User: A tyrosine sits on one of the strands at this site on a DUF3016 domain-containing protein from Massilia, facing a helical minibinder.

The target: MKEMVSKAAFAVALALGAATASAEVTVNYVNMEQFADLPSGDWERKDVLNKLADYIKKLGEDLPAGTDLTVNIYNVDLAGREYPGQRASGDMRVLEGKSDWPLIELQYALSSKGQVFDSGTAQISDVGYMNRKVKMSMEMDNLRYEKRMLQDWFKKTILTKKPG

The starting binder: SDDDLDELIDIVVAESDSPEAVFIAIAAKFQEYRAEYIEENASASSSDDDKDKRKRLRRELWRKYMPSVEEKVKEKLAEREQ

This is the structural model for those sequences.
Amino acid sequence: MKEMVSKAAFAVALALGAATASAEVTVNYVNMEQFADLPSGDWERKDVLNKLADYIKKLGEDLPAGTDLTVNIYNVDLAGREYPGQRASGDMRVLEGKSDWPLIELQYALSSKGQVFDSGTAQISDVGYMNRKVKMSMEMDNLRYEKRMLQDWFKKTILTKKPG
Amino acid sequence: SDDDLDELIDIVVAESDSPEAVFIAIAAKFQEYRAEYIEENASASSSDDDKDKRKRLRRELWRKYMPSVEEKVKEKLAEREQ
Repeated sequence: MKEMVSKAAFAVALALGAATASAEVTVNYVNMEQFADLPSGDWERKDVLNKLADYIKKLGEDLPAGTDLTVNIYNVDLAGREYPGQRASGDMRVLEGKSDWPLIELQYALSSKGQVFDSGTAQISDVGYMNRKVKMSMEMDNLRYEKRMLQDWFKKTILTKKPG
Repeated sequence: SDDDLDELIDIVVAESDSPEAVFIAIAAKFQEYRAEYIEENASASSSDDDKDKRKRLRRELWRKYMPSVEEKVKEKLAEREQ
């Protein structure tokens, strides 16, 4: 009697709880003052870093329930080059498609039930970034190439890993 | 140099049990050493060509040193578990 009640309660609890589980994604920047290419304005720099972190968290919505991801970022090199004072709003970023491709250096750890089951480092980049069109919905996004690069990496490296 | 990096890894691994904390400490120190190396070995000019050379050197130093750091940290922590 006691064991059958316990099994029934366990089965009901799993069925009711499975739809509500979520992944936790943490993004940290390490020594961001040394990143290779960010906007020179404080507000714009924070905005870029926040948007990139938010996008990685959005990508994490595709993680299996109960899987947590930590990403530590050691370098951000945005697509293009920033040129001084050409507009009233300050410096201008120009995308030329030469030696100005985006790049991010990071380390990640995937965990389940508090145990890391995969970790690694990456220097992700998109040398031919202007040779592929972005989705129409992203054509106005200032970070469209960095986000595409992160999405490609996430799909290839993160979503292919499974807990042991 | 490779010997200096190995020594740094040994020191940090002796002080921490967490693989993530060990890697972060080493990577933060690498960022400092990389910045110093670039300033010592790059032109003082602010031309676009010099900026591109700095970016290329920065990227090359990560590829040269950091993949082996991850492997070495994992190996040294595993050795401590024996």

How do we judge a swap in the binder?

Reply: Each round is compared with the running best, initially the starting binder. Every structure and binding effect here is predicted by computation rather than measured.

User: Take Glu32Tyr/Glu70Asp. Glu32 has no steady contact, while Glu70 hydrogen-bonds to target Gly120 and Thr121. Is this variant predicted to bind more strongly?

Reply: Yes, it is, and it becomes the running best. Tyr32 rests against target Asn31 and Gln34 and hydrogen-bonds to Glu33. The shorter Asp70 loses its hydrogen bonds but still touches Thr121. Either swap could explain the gain.

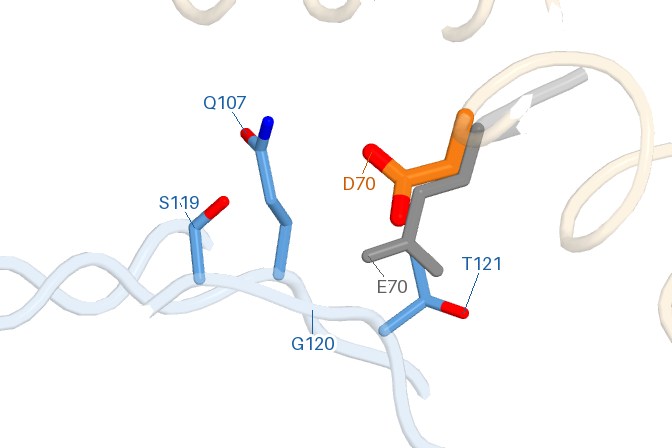
Glu70Asp near target Gly120 and Thr121, with the old side chain gray, the new one orange and target residues blue. These views use one predicted model apiece and draw its polar contacts as dashes; some don't hold up in repeat predictions, and the text doesn't count them.

User: Lys55 forms a salt bridge with target Asp77, and Lys74 hydrogen-bonds to target Ser119. What does Lys55Val/Lys74Glu do to predicted binding?

Reply: It becomes much weaker, and no reliable pose emerges. Losing the positive charge beside Asp77 is a plausible cause, though the swaps can't be separated.

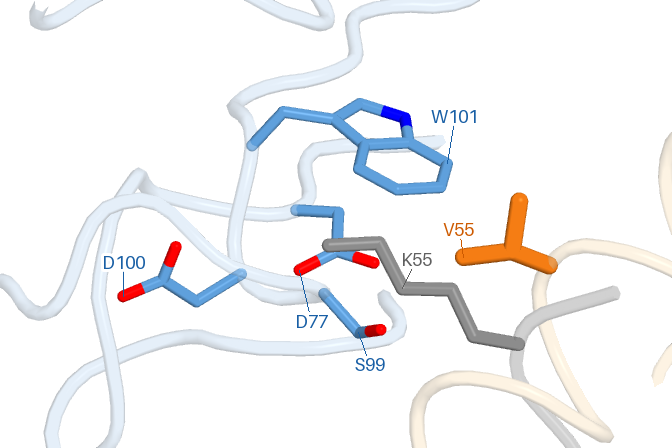
Lys55Val with target Asp77, Ser99 and Trp101.

User: Ile24 lies against target Asn72. Is Ile24Pro predicted to be harmful or helpful?

Reply: Helpful, so Pro24 joins Tyr32 and Asp70 in the running best. It only grazes target Asn72, Tyr74 and Gln107, so its contacts don't explain the gain. Proline often bends a helix, which might alter the fit.

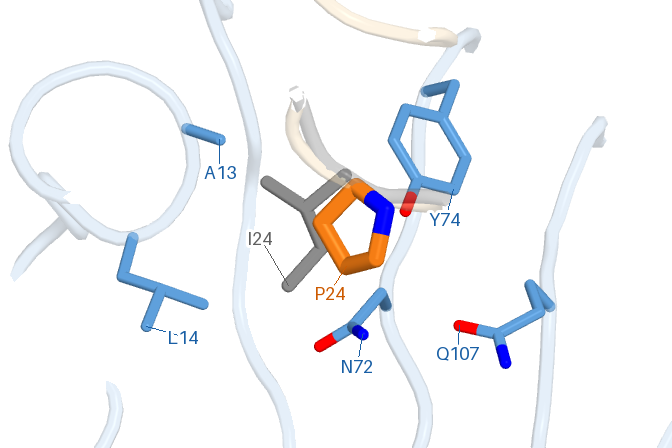
Ile24Pro near target Asn72, Tyr74 and Gln107, with the old binder overlaid on the new pose.

User: Ala27 sits against that tyrosine, target Tyr74. Is Ala27Gly a stronger binder in the predictions?

Reply: No, it is expected to bind about as well, so Ala27 stays. Glycine hardly reaches the ring, suggesting that alanine's methyl group adds little.

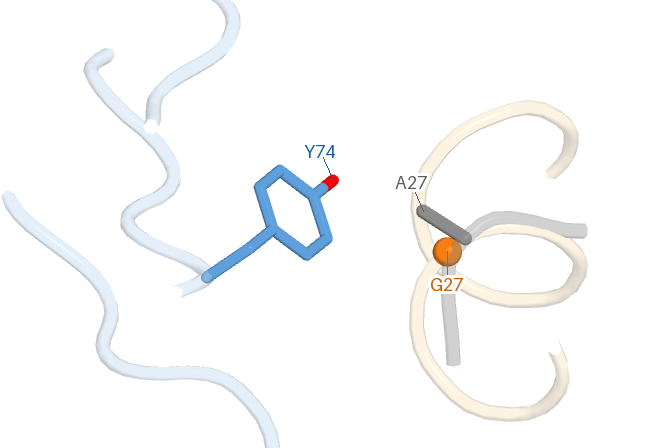
Ala27Gly beside target Tyr74.

User: Ala28 brushes target Val30 and Asn31, and Trp62 packs against target Tyr74, Glu105 and Gln123. What is the predicted consequence of Ala28Gln/Trp62Phe?

Reply: Binding becomes far weaker. Gln28 settles against Val30, but Phe62 no longer reaches Tyr74. The smaller ring may be responsible, though this pair can't establish that.

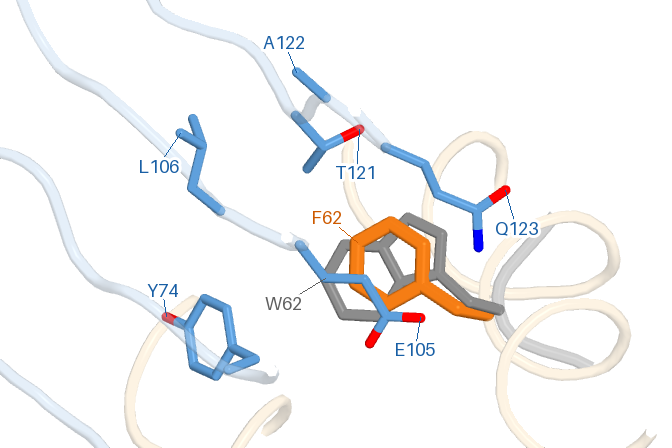
Trp62Phe with target Tyr74, Glu105 and Gln123.

User: Tyr32 touches target Asn31, Glu33 and Gln34, while Glu36 has no steady partner. Is Tyr32Ala/Glu36Ala expected to harm or help?

Reply: Neither; it is roughly neutral and isn't kept. Neither alanine makes lasting contact, so Tyr32's contacts look dispensable. The first round's gain may owe more to Asp70 or to removing Glu32.

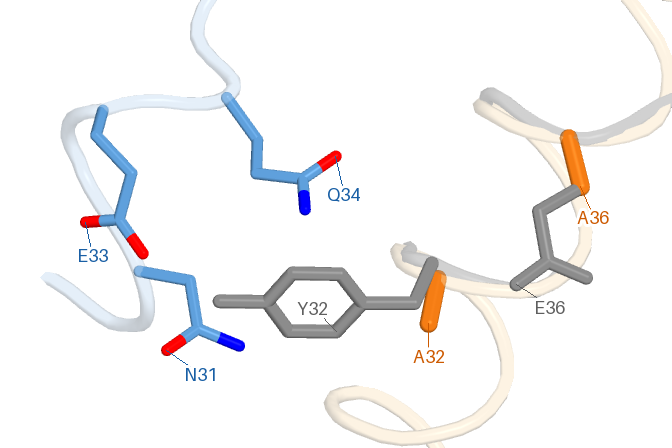
Tyr32Ala/Glu36Ala near target Asn31, Glu33 and Gln34.

User: Arg58 rests on target Ala36, and Trp62 spans target Tyr74, Glu105 and Gln123. Does Arg58Gln/Trp62Arg give a stronger predicted binder?

Reply: No, a much weaker one. Gln58 hydrogen-bonds to target Asn75 and Asp77, and Arg62 to Ser125, but the binder shifts, and positions 23 and 62 both leave Tyr74. New polar bonds apparently can't replace that aromatic packing.

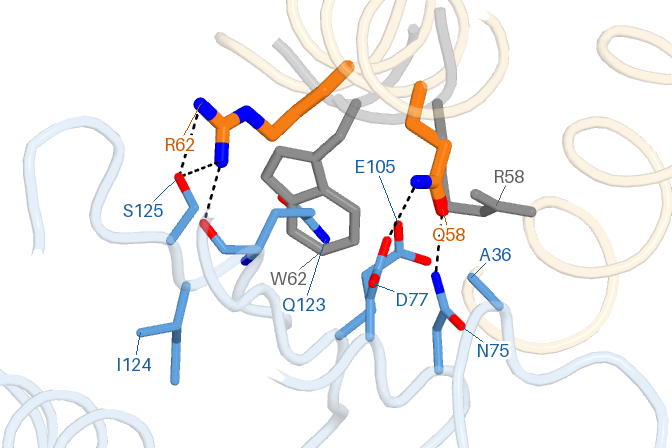
Arg58Gln/Trp62Arg near target Asn75, Asp77, Gln123 and Ser125, with the old binder overlaid on the new pose.

User: Arg34 forms a salt bridge with target Glu105, and Asp48 skims target Arg81 and Tyr83. How does Arg34Tyr/Asp48Glu affect modelled binding?

Reply: It becomes weaker. Neither new residue holds a contact. The lost salt bridge is the likelier cause, since uncharged tyrosine can't balance the glutamate.

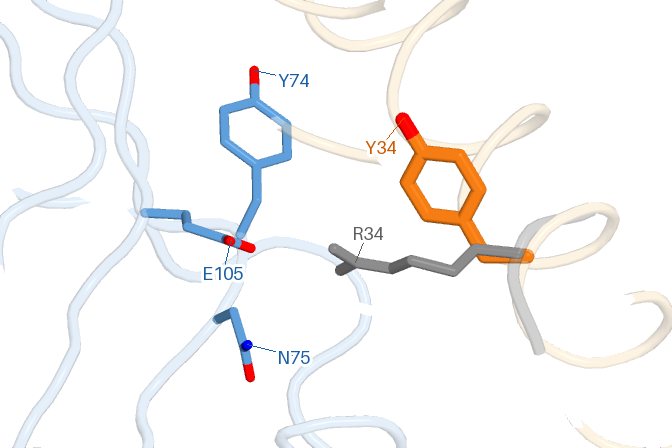
Arg34Tyr near target Tyr74, Asn75 and Glu105.

User: Glu15 has no steady contact, and Phe23 nestles against target Tyr74, Gln107 and Thr121. Is Glu15Leu/Phe23Tyr harmful or helpful in the predictions?

Reply: Harmful. Leu15 stays clear of the target and Tyr23 keeps the same neighbours, so the contacts offer little explanation. The added hydroxyl may fit poorly, or Leu15 may affect the binder itself.

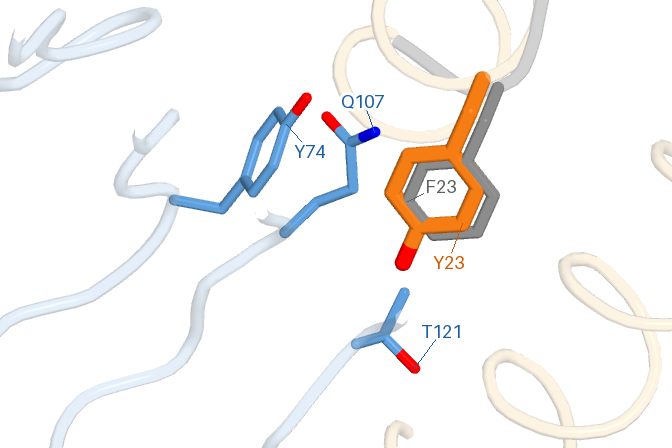
Phe23Tyr with target Tyr74, Gln107 and Thr121.

User: Ser16 sits in a loop without a steady target contact, and Phe23 covers that same patch. Is Ser16Met/Phe23Ser predicted to bind more tightly?

Reply: No, far more weakly. Neither new residue engages the target, and the pose moves. Serine is probably too small and polar to replace the ring.

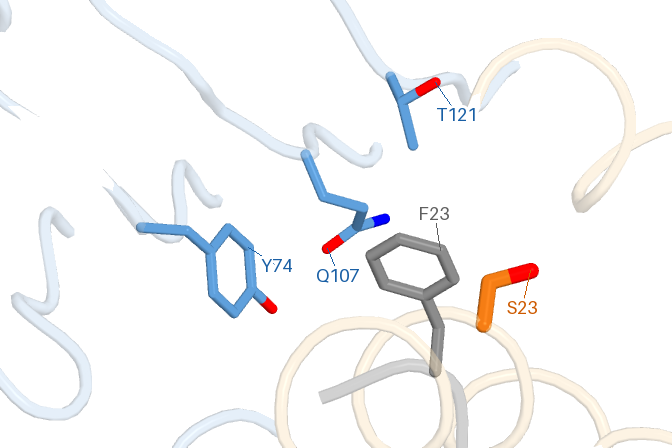
Phe23Ser with target Tyr74, Gln107 and Thr121.

User: Gln31 hydrogen-bonds to target Asn31 and the backbones of Val30 and Tyr74, and also touches Gln34. Ser16 has no partner. What does Ser16Tyr/Gln31Asn mean for computed binding?

Reply: It becomes much weaker. Tyr16 finds no partner either. The binder's new asparagine keeps the bonds to target Asn31 and Tyr74 but loses Val30 and Gln34. One carbon shorter, it probably can't span the site, though Tyr16 may contribute.

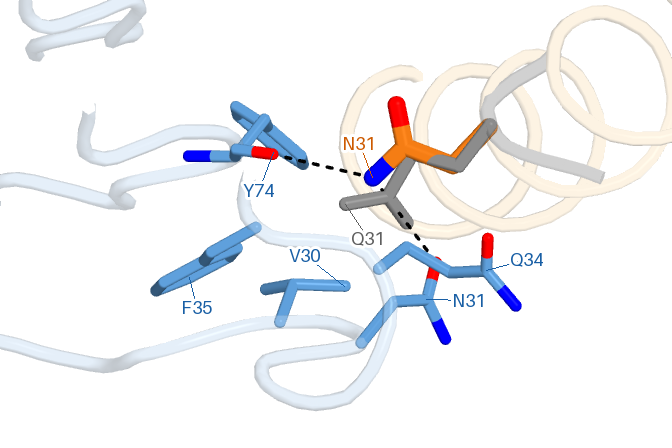
Gln31Asn with target Val30, Asn31, Gln34 and Tyr74.

User: Ala21 makes no steady contact, and Arg63 hydrogen-bonds to target Gln123. Is Ala21Thr/Arg63Val predicted to hurt or help?

Reply: Neither, and the running best stands. Thr21 stays off the target and Val63 only brushes Gln123, so that hydrogen bond seems optional.

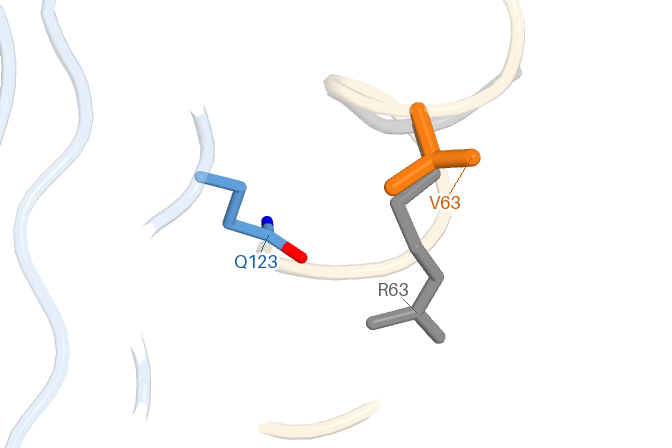
Arg63Val beside target Gln123.

User: Ala27 touches target Tyr74, and Lys55 now forms salt bridges with target Asp37 and Asp77. Is Ala27Val/Lys55Asp a stronger binder by prediction?

Reply: No, a far weaker one. Val27 still touches Tyr74, but Asp55 puts a negative charge beside Asp77. Repulsion is a likely cause, and the result with Val55 also fits a need for positive charge, though neither swap comes alone.

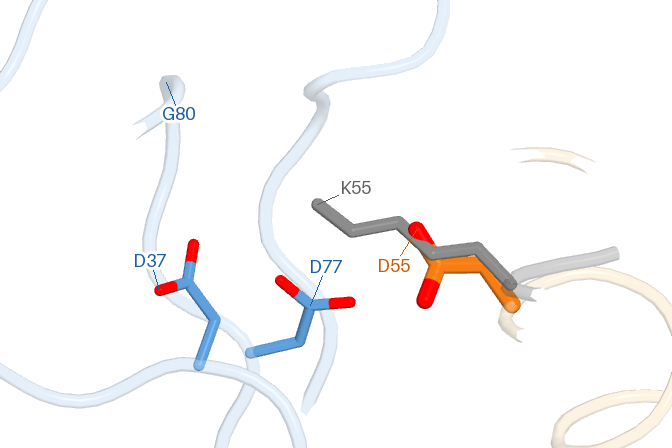
Lys55Asp with target Asp37 and Asp77.

User: What is the predicted effect of Trp62Phe alone, given tryptophan's contacts with target Tyr74, Glu105 and Gln123?

Reply: Binding becomes much weaker. Phe62 touches target Glu105, Ala122 and Gln123 but misses Tyr74. This swap is costly by itself, probably because it takes tryptophan's larger ring system to reach Tyr74, which Arg62 also fails to do.

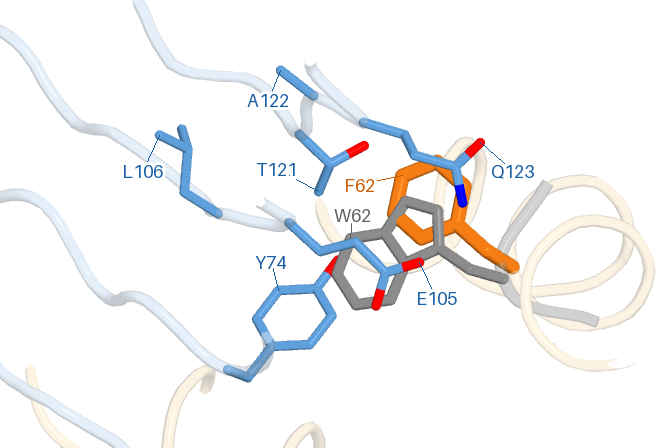
Trp62Phe with target Tyr74, Glu105, Ala122 and Gln123.

User: Arg59 pairs with target Asp77, hydrogen-bonds to the Trp101 backbone, and lies along Trp101 and Leu103. Is Arg59Tyr expected to be harmful or helpful?

Reply: It is roughly neutral, so Arg59 stays. Tyr59 gives up the salt bridge but packs against target Trp101, Leu103 and Gln123. Covering that largely hydrophobic patch may matter more than charge.

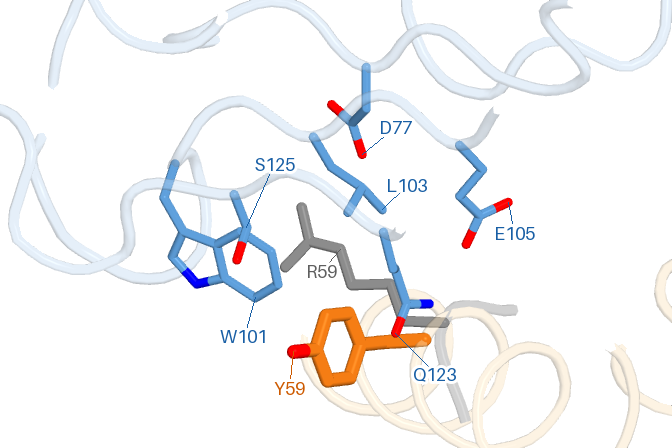
Arg59Tyr with target Asp77, Trp101, Leu103 and Gln123.

User: Phe23 contacts target Tyr74, Gln107 and Thr121, and Arg34 pairs with target Glu105. Is Phe23Tyr/Arg34Leu predicted to bind more strongly?

Reply: No, far more weakly, with no dependable pose from which to read contacts. Both positions also change in earlier variants that fare worse, so two penalties may be adding up.

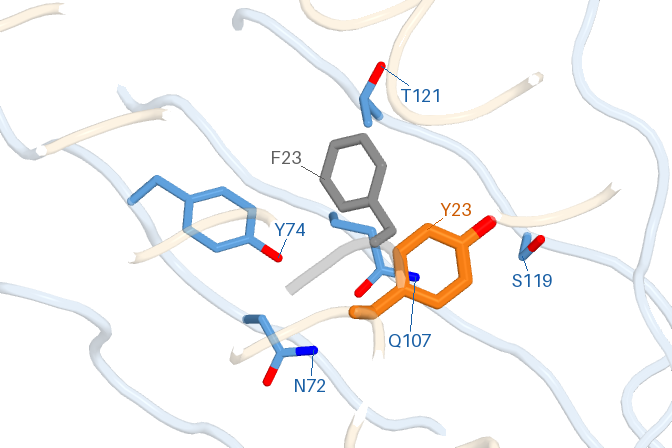
Phe23Tyr near target Tyr74, Gln107 and Thr121.

User: Which design comes out best overall?

Reply: The one carrying Ile24Pro/Glu32Tyr/Glu70Asp. It is predicted to bind far better than the start, with a confidently modelled interface.

Its sequence: SDDDLDELIDIVVAESDSPEAVFPAIAAKFQYYRAEYIEENASASSSDDDKDKRKRLRRELWRKYMPSVDEKVKEKLAEREQ

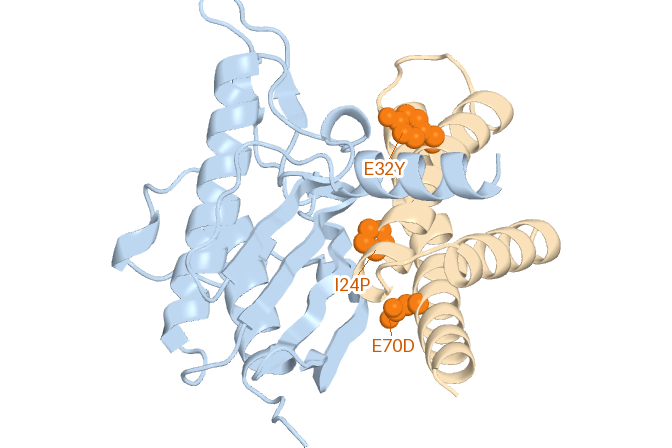
The whole final complex, with the target pale blue, the binder pale orange, and the Ile24Pro/Glu32Tyr/Glu70Asp side chains as orange spheres.

User: So what does this target want from a binder?

Reply: The predictions favor surrounding target Tyr74 with the binder's Trp62, Phe23 and Gln31: a large aromatic, a plain phenyl ring, and an amide long enough to bridge the backbones of target Val30 and Tyr74. They also favor positive charges, with Lys55 facing target Asp37 and Asp77, and Arg34 facing Glu105. Trp62 has the firmest evidence, since the others change only in paired swaps.

Pro24 is favored for unclear reasons, as is the pair of Tyr32 and Asp70. Binder position 59 accepts arginine or tyrosine over target Trp101 and Leu103, position 27 accepts alanine or glycine, and the contacts from 32 and 63 look optional. The predictions argue against shrinking binder residues 23, 31 or 62, adding a hydroxyl at 23, or removing the positive charge at 34 or 55.